Mutating a nanobody against a DUF2267 protein

The target is a DUF2267 domain-containing protein from Planctomycetota, and the sequence used here may be just one domain of it.

Target sequence: MTTVHHIDALDTTVQTTHQWLTDICHRMGWTDQHQAYHALRAVLHVLRDRLPVNEAAALGAQLPLLIRGIYYEGWHPAGKPLKFRTKGELLAHLAPEFRNDPSVDLEKVSQAVFDVVATHVSAGEVDSVIRCMPPAIRDLWA

The binder is a nanobody, a single antibody domain with three variable loops, CDR1 to CDR3, on a supporting framework. Both chains are numbered sequentially, without an antibody numbering scheme.

Starting nanobody: QVQLQESGGGLVQAGGSLRLSCAASGSISSDSVPGWYRQAPGKQREFVAISYRGATHYAGSVKGRFTISRDNAKNTVYLQMNSLEPEDTAVYYCNVIQGPRSYWGQGTQVTVSA

The site on the target centres on a helical stretch from G88 to F98 and the loop after it, which includes R99 and P102, with L106 just beyond. Every structure and outcome here is computed, and no statement about binding has been checked by experiment. Each step makes one mutation in the incumbent, the best design so far, and is judged against it.

Step 1. What does T56F, in the nanobody's CDR2, do to the starting design?

Prediction: It stabilizes the complex by a large margin, and the variant becomes the incumbent. T56 only grazes target P102, and F56 makes no lasting contact with the target. The changes come elsewhere: binder R45 now rests against target T86, the backbone of binder G99 hydrogen-bonds to target H93, and binder S102 loses its hydrogen bond to target E89. The phenylalanine may act indirectly, by shaping CDR2, but its own contacts do not explain the gain.

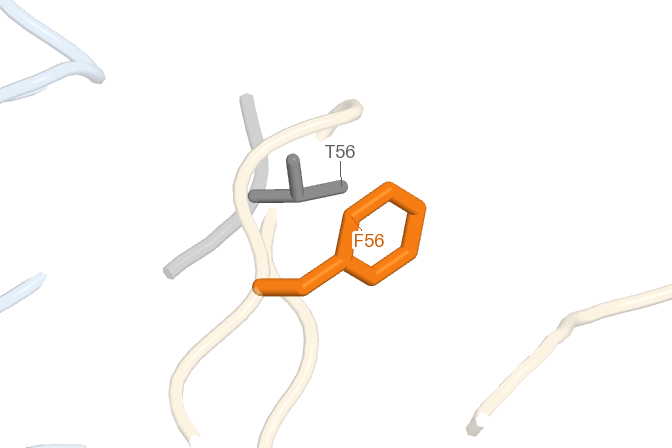
T56F with the old side chain in gray and the new one in orange; target residues, blue in these close-ups, are too distant to be drawn here. In every panel, a dashed line is a polar contact in that particular model; only those that persist from model to model count as bonds in the text.

Step 2. With F56 in place, how does D31G in CDR1 fare?

Prediction: The mutation is severely damaging, and the incumbent stays. D31 forms a salt bridge with target R99, whereas the glycine variant cannot be placed on the target with confidence. Glycine removes the negative charge and loosens the backbone, and either could be responsible.

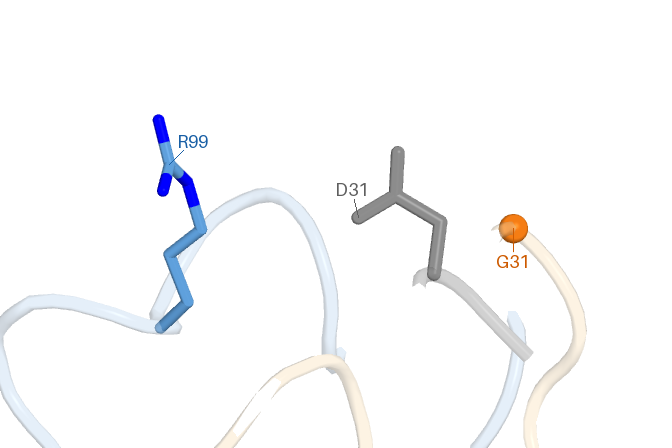
D31G beside target R99.

Step 3. What happens when R53K exchanges one positive residue for another in CDR2?

Prediction: The complex is strongly destabilized, so R53 is kept. Both side chains put a positive charge near target R99. With lysine, binder A55 and H57 gain contact with target R99 and P102 respectively, and binder S102 regains its bond to target E89. Meanwhile binder Y37 leaves target T86 and E89, and binder G99 loses its bond to target H93. This mixed exchange does not clearly account for so large a drop.

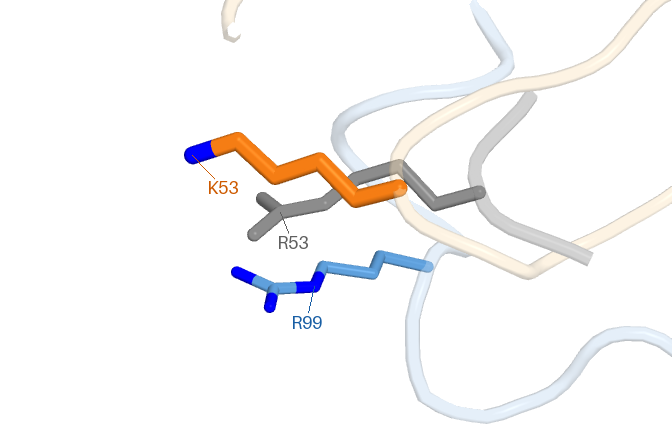
R53K beside target R99.

Step 4. What if CDR1 takes a leucine, through D31L?

Prediction: This is highly damaging, and D31 remains. The salt bridge to target R99 is no longer possible, and no reliable binding arrangement emerges. Leucine and glycine differ greatly in bulk and flexibility, so their shared failure suggests that the aspartate's charge matters in this incumbent.

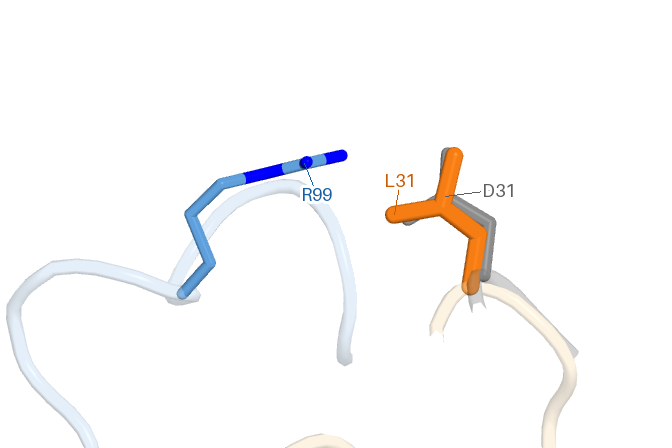
D31L and target R99, with the variant laid onto the earlier design's pose.

Step 5. How does the complex respond to V33N in CDR1?

Prediction: It is greatly destabilized, and the mutation is dropped. V33 lies against target A92 and P96, while the asparagine variant has no well-defined position on the target. Those two side chains offer no hydrogen-bonding partners, so an amide there would probably give up water and get little back.

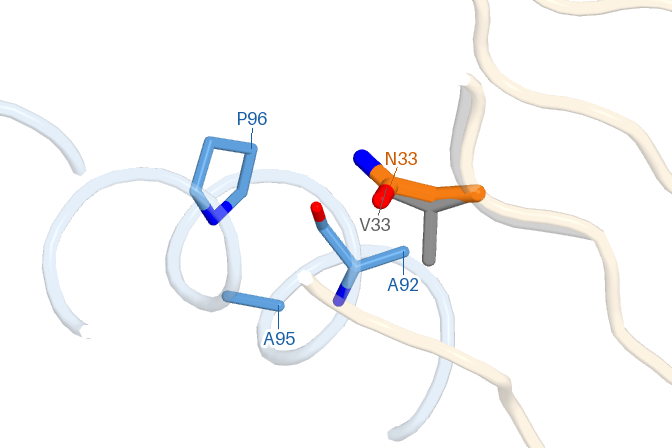
V33N with target A92 and P96 and neighbouring A95, the variant laid onto the earlier design's pose.

Step 6. What is the effect of I97N, in CDR3?

Prediction: The damage is large, so the incumbent holds. I97 fits against target E89, A92 and H93, and with asparagine the model finds no convincing complex. Although E89 and H93 are polar, their side chains also have carbon surfaces, which isoleucine probably covers better than a shorter, polar residue can.

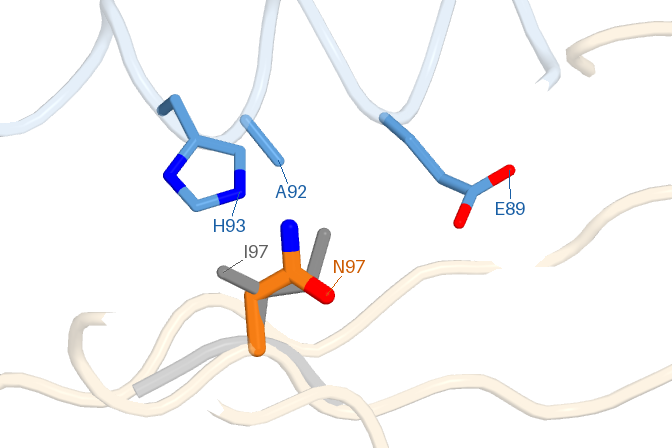
I97N among target E89, A92 and H93.

Step 7. And what about proline at the same position, I97P?

Prediction: It destabilizes the complex severely and is set aside. The contacts of I97 with target E89, A92 and H93 again give way to an uncertain placement. Proline is nonpolar, but it has little reach and constrains the backbone. Both replacements fit the idea that this spot needs a hydrophobic side chain long enough to meet the helix.

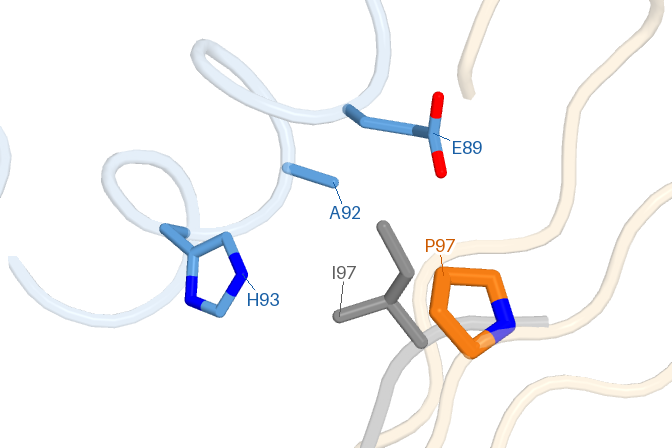
I97P with target E89, A92 and H93.

Step 8. What comes of V33I, which adds one carbon in CDR1?

Prediction: It is very damaging, and valine stays. Where V33 sits on target A92 and P96, isoleucine yields no dependable model of the bound pair. Since it shares valine's hydrophobicity and branching, size is the likely problem. Together with asparagine, it suggests that the position is selective for both shape and chemistry.

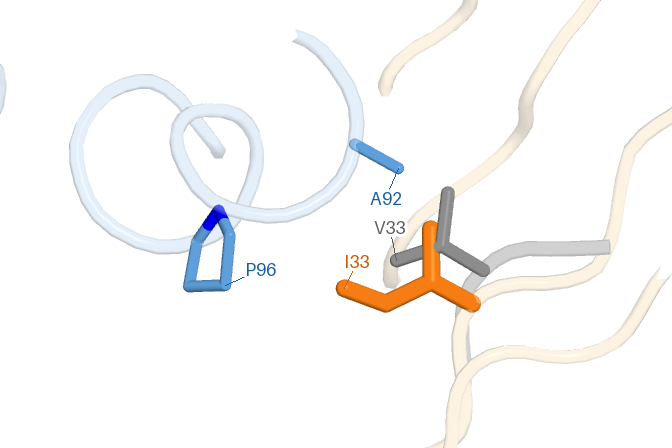
V33I facing target A92 and P96.

Step 9. What does removing a CDR3 side chain with N95G do?

Prediction: It is tolerated, with no real change, so the incumbent keeps N95. Neither residue has a sustained contact with the target. Elsewhere, binder F47 picks up target K87, and binder Y37 loses a hydrogen bond to the backbone of target E89. The asparagine appears to contribute little to the interface.

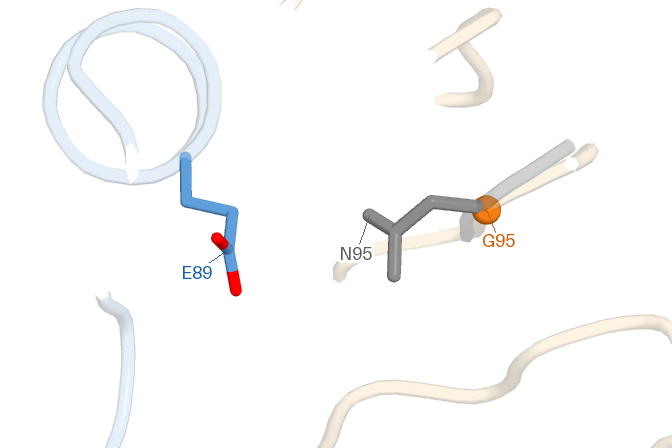
N95G near target E89.

Step 10. How does Y52W, a larger aromatic in CDR2, compare?

Prediction: The complex is heavily destabilized, and Y52 is retained. Tyrosine covers target A95, P96 and R99 and also hydrogen-bonds to R99. With tryptophan, the nanobody's position becomes unreliable. The double ring may be too broad for this spot, though the loss of the hydroxyl is another candidate at this point.

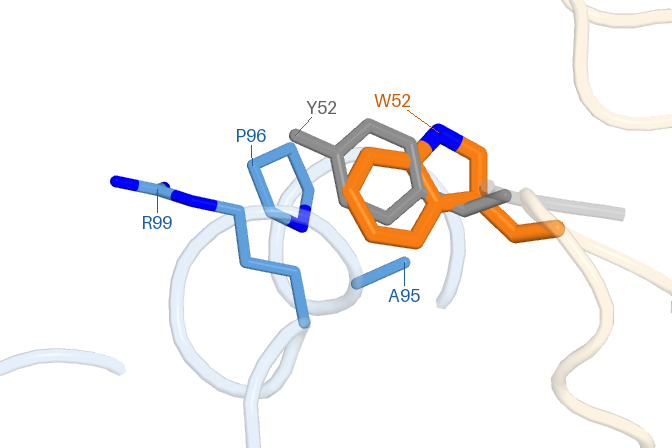
Y52W against target A95, P96 and R99.

Step 11. What follows from I50F, also in CDR2?

Prediction: It is advantageous, and the variant takes over as incumbent, carrying F56 and F50. I50 touches target L91 and A92. F50 keeps both and extends to target G88 and L106, although binder Y37 loses its bond to the backbone of target E89 and binder I97 slips off target A92. Glycine and alanine leave the helix surface low here, and a flat ring can plausibly lie across it while reaching the leucines.

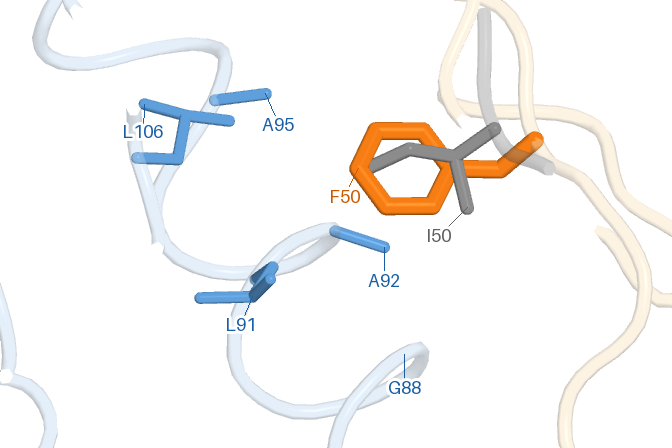
I50F with target G88, L91, A92, A95 and L106.

Step 12. What if that position now becomes lysine, F50K?

Prediction: The mutation is badly damaging, and F50 stays. The ring's contacts with target G88, L91, A92 and L106 give way to a complex that cannot be modelled with confidence. Lysine would bring a charge into a nonpolar patch, where shedding water is likely to be costly.

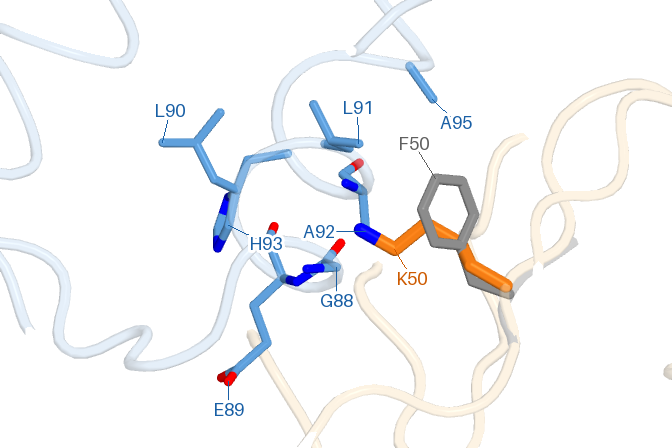
F50K facing the target stretch from G88 to A95, with the variant laid onto the earlier design's pose.

Step 13. How does leucine do there, as F50L?

Prediction: It destabilizes the complex sharply, leaving the incumbent in place. Leucine is chemically suited to the patch that F50 covers, yet the variant settles into no trustworthy arrangement. Hydrophobicity alone therefore seems insufficient. Isoleucine, of the same size, does support a complex in the earlier designs, so shape probably counts as well as the ring's extra area.

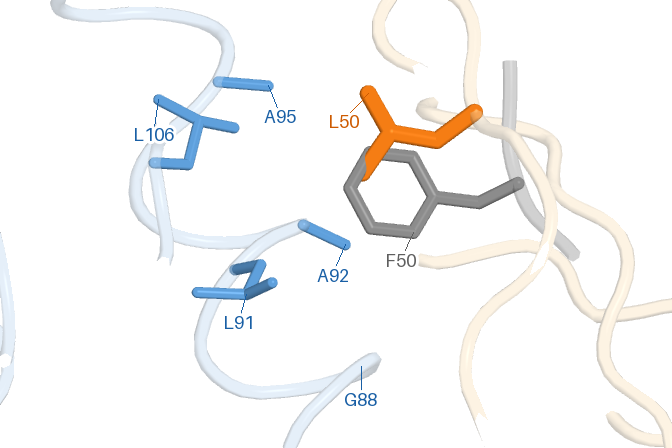
F50L with target G88, L91, A92, A95 and L106.

Step 14. What does P100G do in CDR3?

Prediction: It is tolerated but brings no gain, and is not carried forward. Proline and glycine alike only brush target L82 and H93. Binder I97 trades contact with target E89 for A92, and binder Y37 stops resting on target G88. At this edge of the interface, proline's stiffness seems to matter little.

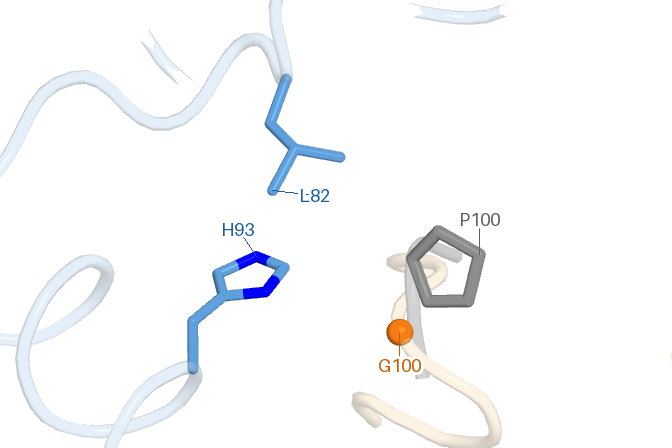
P100G near target L82 and H93.

Step 15. What is the result of placing an acid in CDR1 with V33D?

Prediction: Severe destabilization follows, so V33 remains. Valine's fit on target A92 and P96 is replaced by no credible bound structure. A carboxylate would find no partner on those nonpolar side chains. With asparagine and isoleucine also failing, the likeliest requirement is a residue that is both small and hydrophobic.

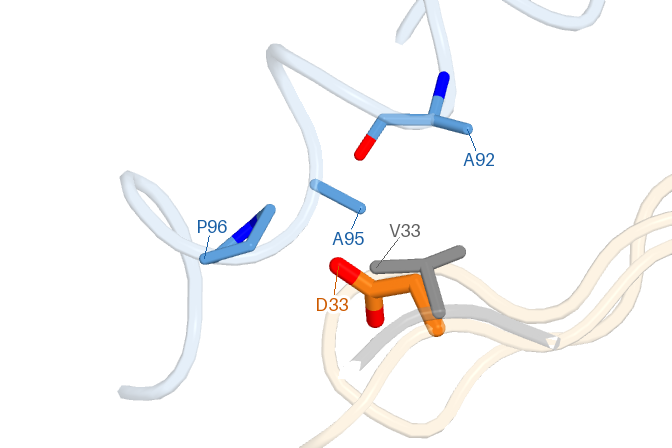
V33D with target A92, A95 and P96, the variant laid onto the earlier design's pose.

Step 16. What happens when Y52F removes a hydroxyl from CDR2?

Prediction: The change is tolerated, about level with the incumbent, which keeps Y52. Phenylalanine still covers target A95, P96 and R99 and loses only the hydrogen bond to R99. The ring thus appears to do most of the work, and tryptophan's failure in step 10 is better attributed to its size or shape.

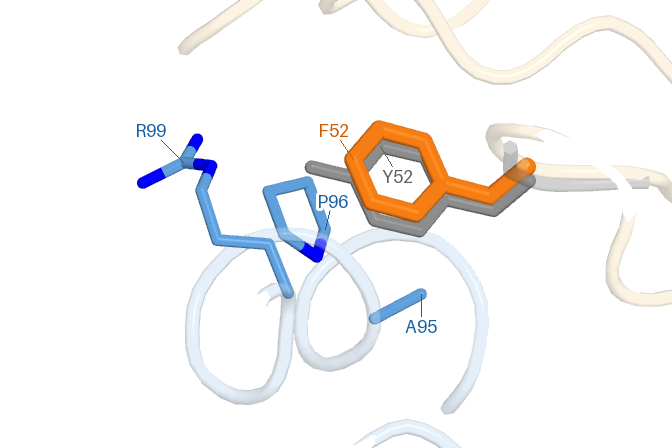
Y52F against target A95, P96 and R99.

Step 17. How does H57W in CDR2 turn out?

Prediction: It stabilizes the complex and becomes the incumbent. In the preceding design H57 rests only on target L106. W57 adds target A95, F98 and P102 and hydrogen-bonds to the P102 backbone. The indole probably fills this hydrophobic corner more fully while supplying a donor for a backbone carbonyl.

Elsewhere, binder V33 gains target A95, binder Q44 gains target A136, and binder Y37 bonds to the backbone of target G88. Binder F50 leaves target G88, and both the salt bridge from binder D31 and the hydrogen bond from binder Y52 to target R99 disappear. Evidently this design can do without those polar links.

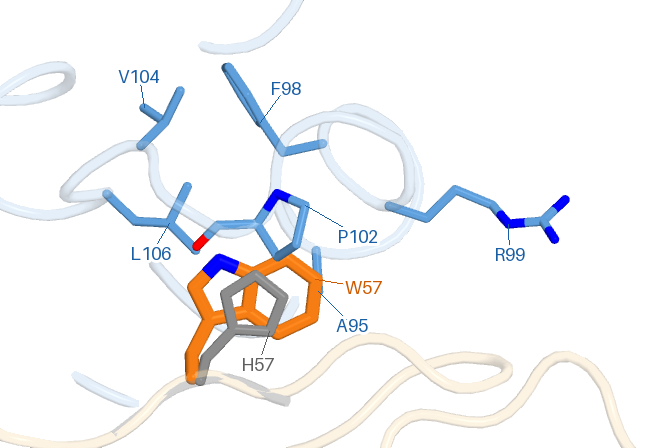
H57W with target A95, F98, R99, P102, V104 and L106, the old binder laid onto the new pose.

The best design overall combines T56F, I50F and H57W. It is predicted to form a far more stable complex than the starting nanobody, and its interface is modelled with confidence.

Final nanobody: QVQLQESGGGLVQAGGSLRLSCAASGSISSDSVPGWYRQAPGKQREFVAFSYRGAFWYAGSVKGRFTISRDNAKNTVYLQMNSLEPEDTAVYYCNVIQGPRSYWGQGTQVTVSA

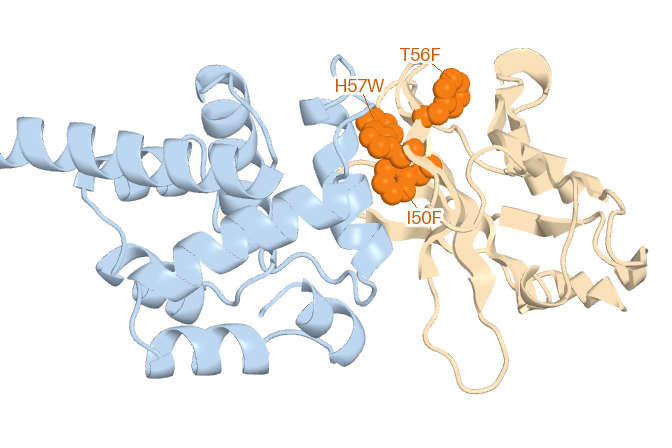
The whole final complex, with the target in pale blue, the binder in pale orange and the side chains that differ from the start as orange spheres.

What, then, does this target want from a binder? The predictions favor closely fitted nonpolar side chains along its helix and into the next loop. They favor phenylalanine at binder position 50, over target L91, A92, A95 and L106, and tryptophan at 57, against target A95, F98, P102 and L106. Position 52 takes a single aromatic ring, tyrosine or phenylalanine, across target A95, P96 and R99. Position 33 does best with a compact valine on target A92, A95 and P96, and position 97 with isoleucine against target E89 and H93.

Around this core, binder Y37, F47 and W104 contact the helix near target G88, E89 and L91, though no step tests them. The predictions also favor F56 and R53, for reasons the contacts leave unclear, and D31, although it is tested only before its salt bridge is lost. Binder positions 95 and 100 accept glycine without benefit.

The changes to avoid are polar or charged residues at 33, 50 and 97, extra bulk at 33 and 52, and proline at 97. Even mild-looking swaps, such as isoleucine at 33, leucine at 50 or lysine at 53, are predicted to be strongly damaging.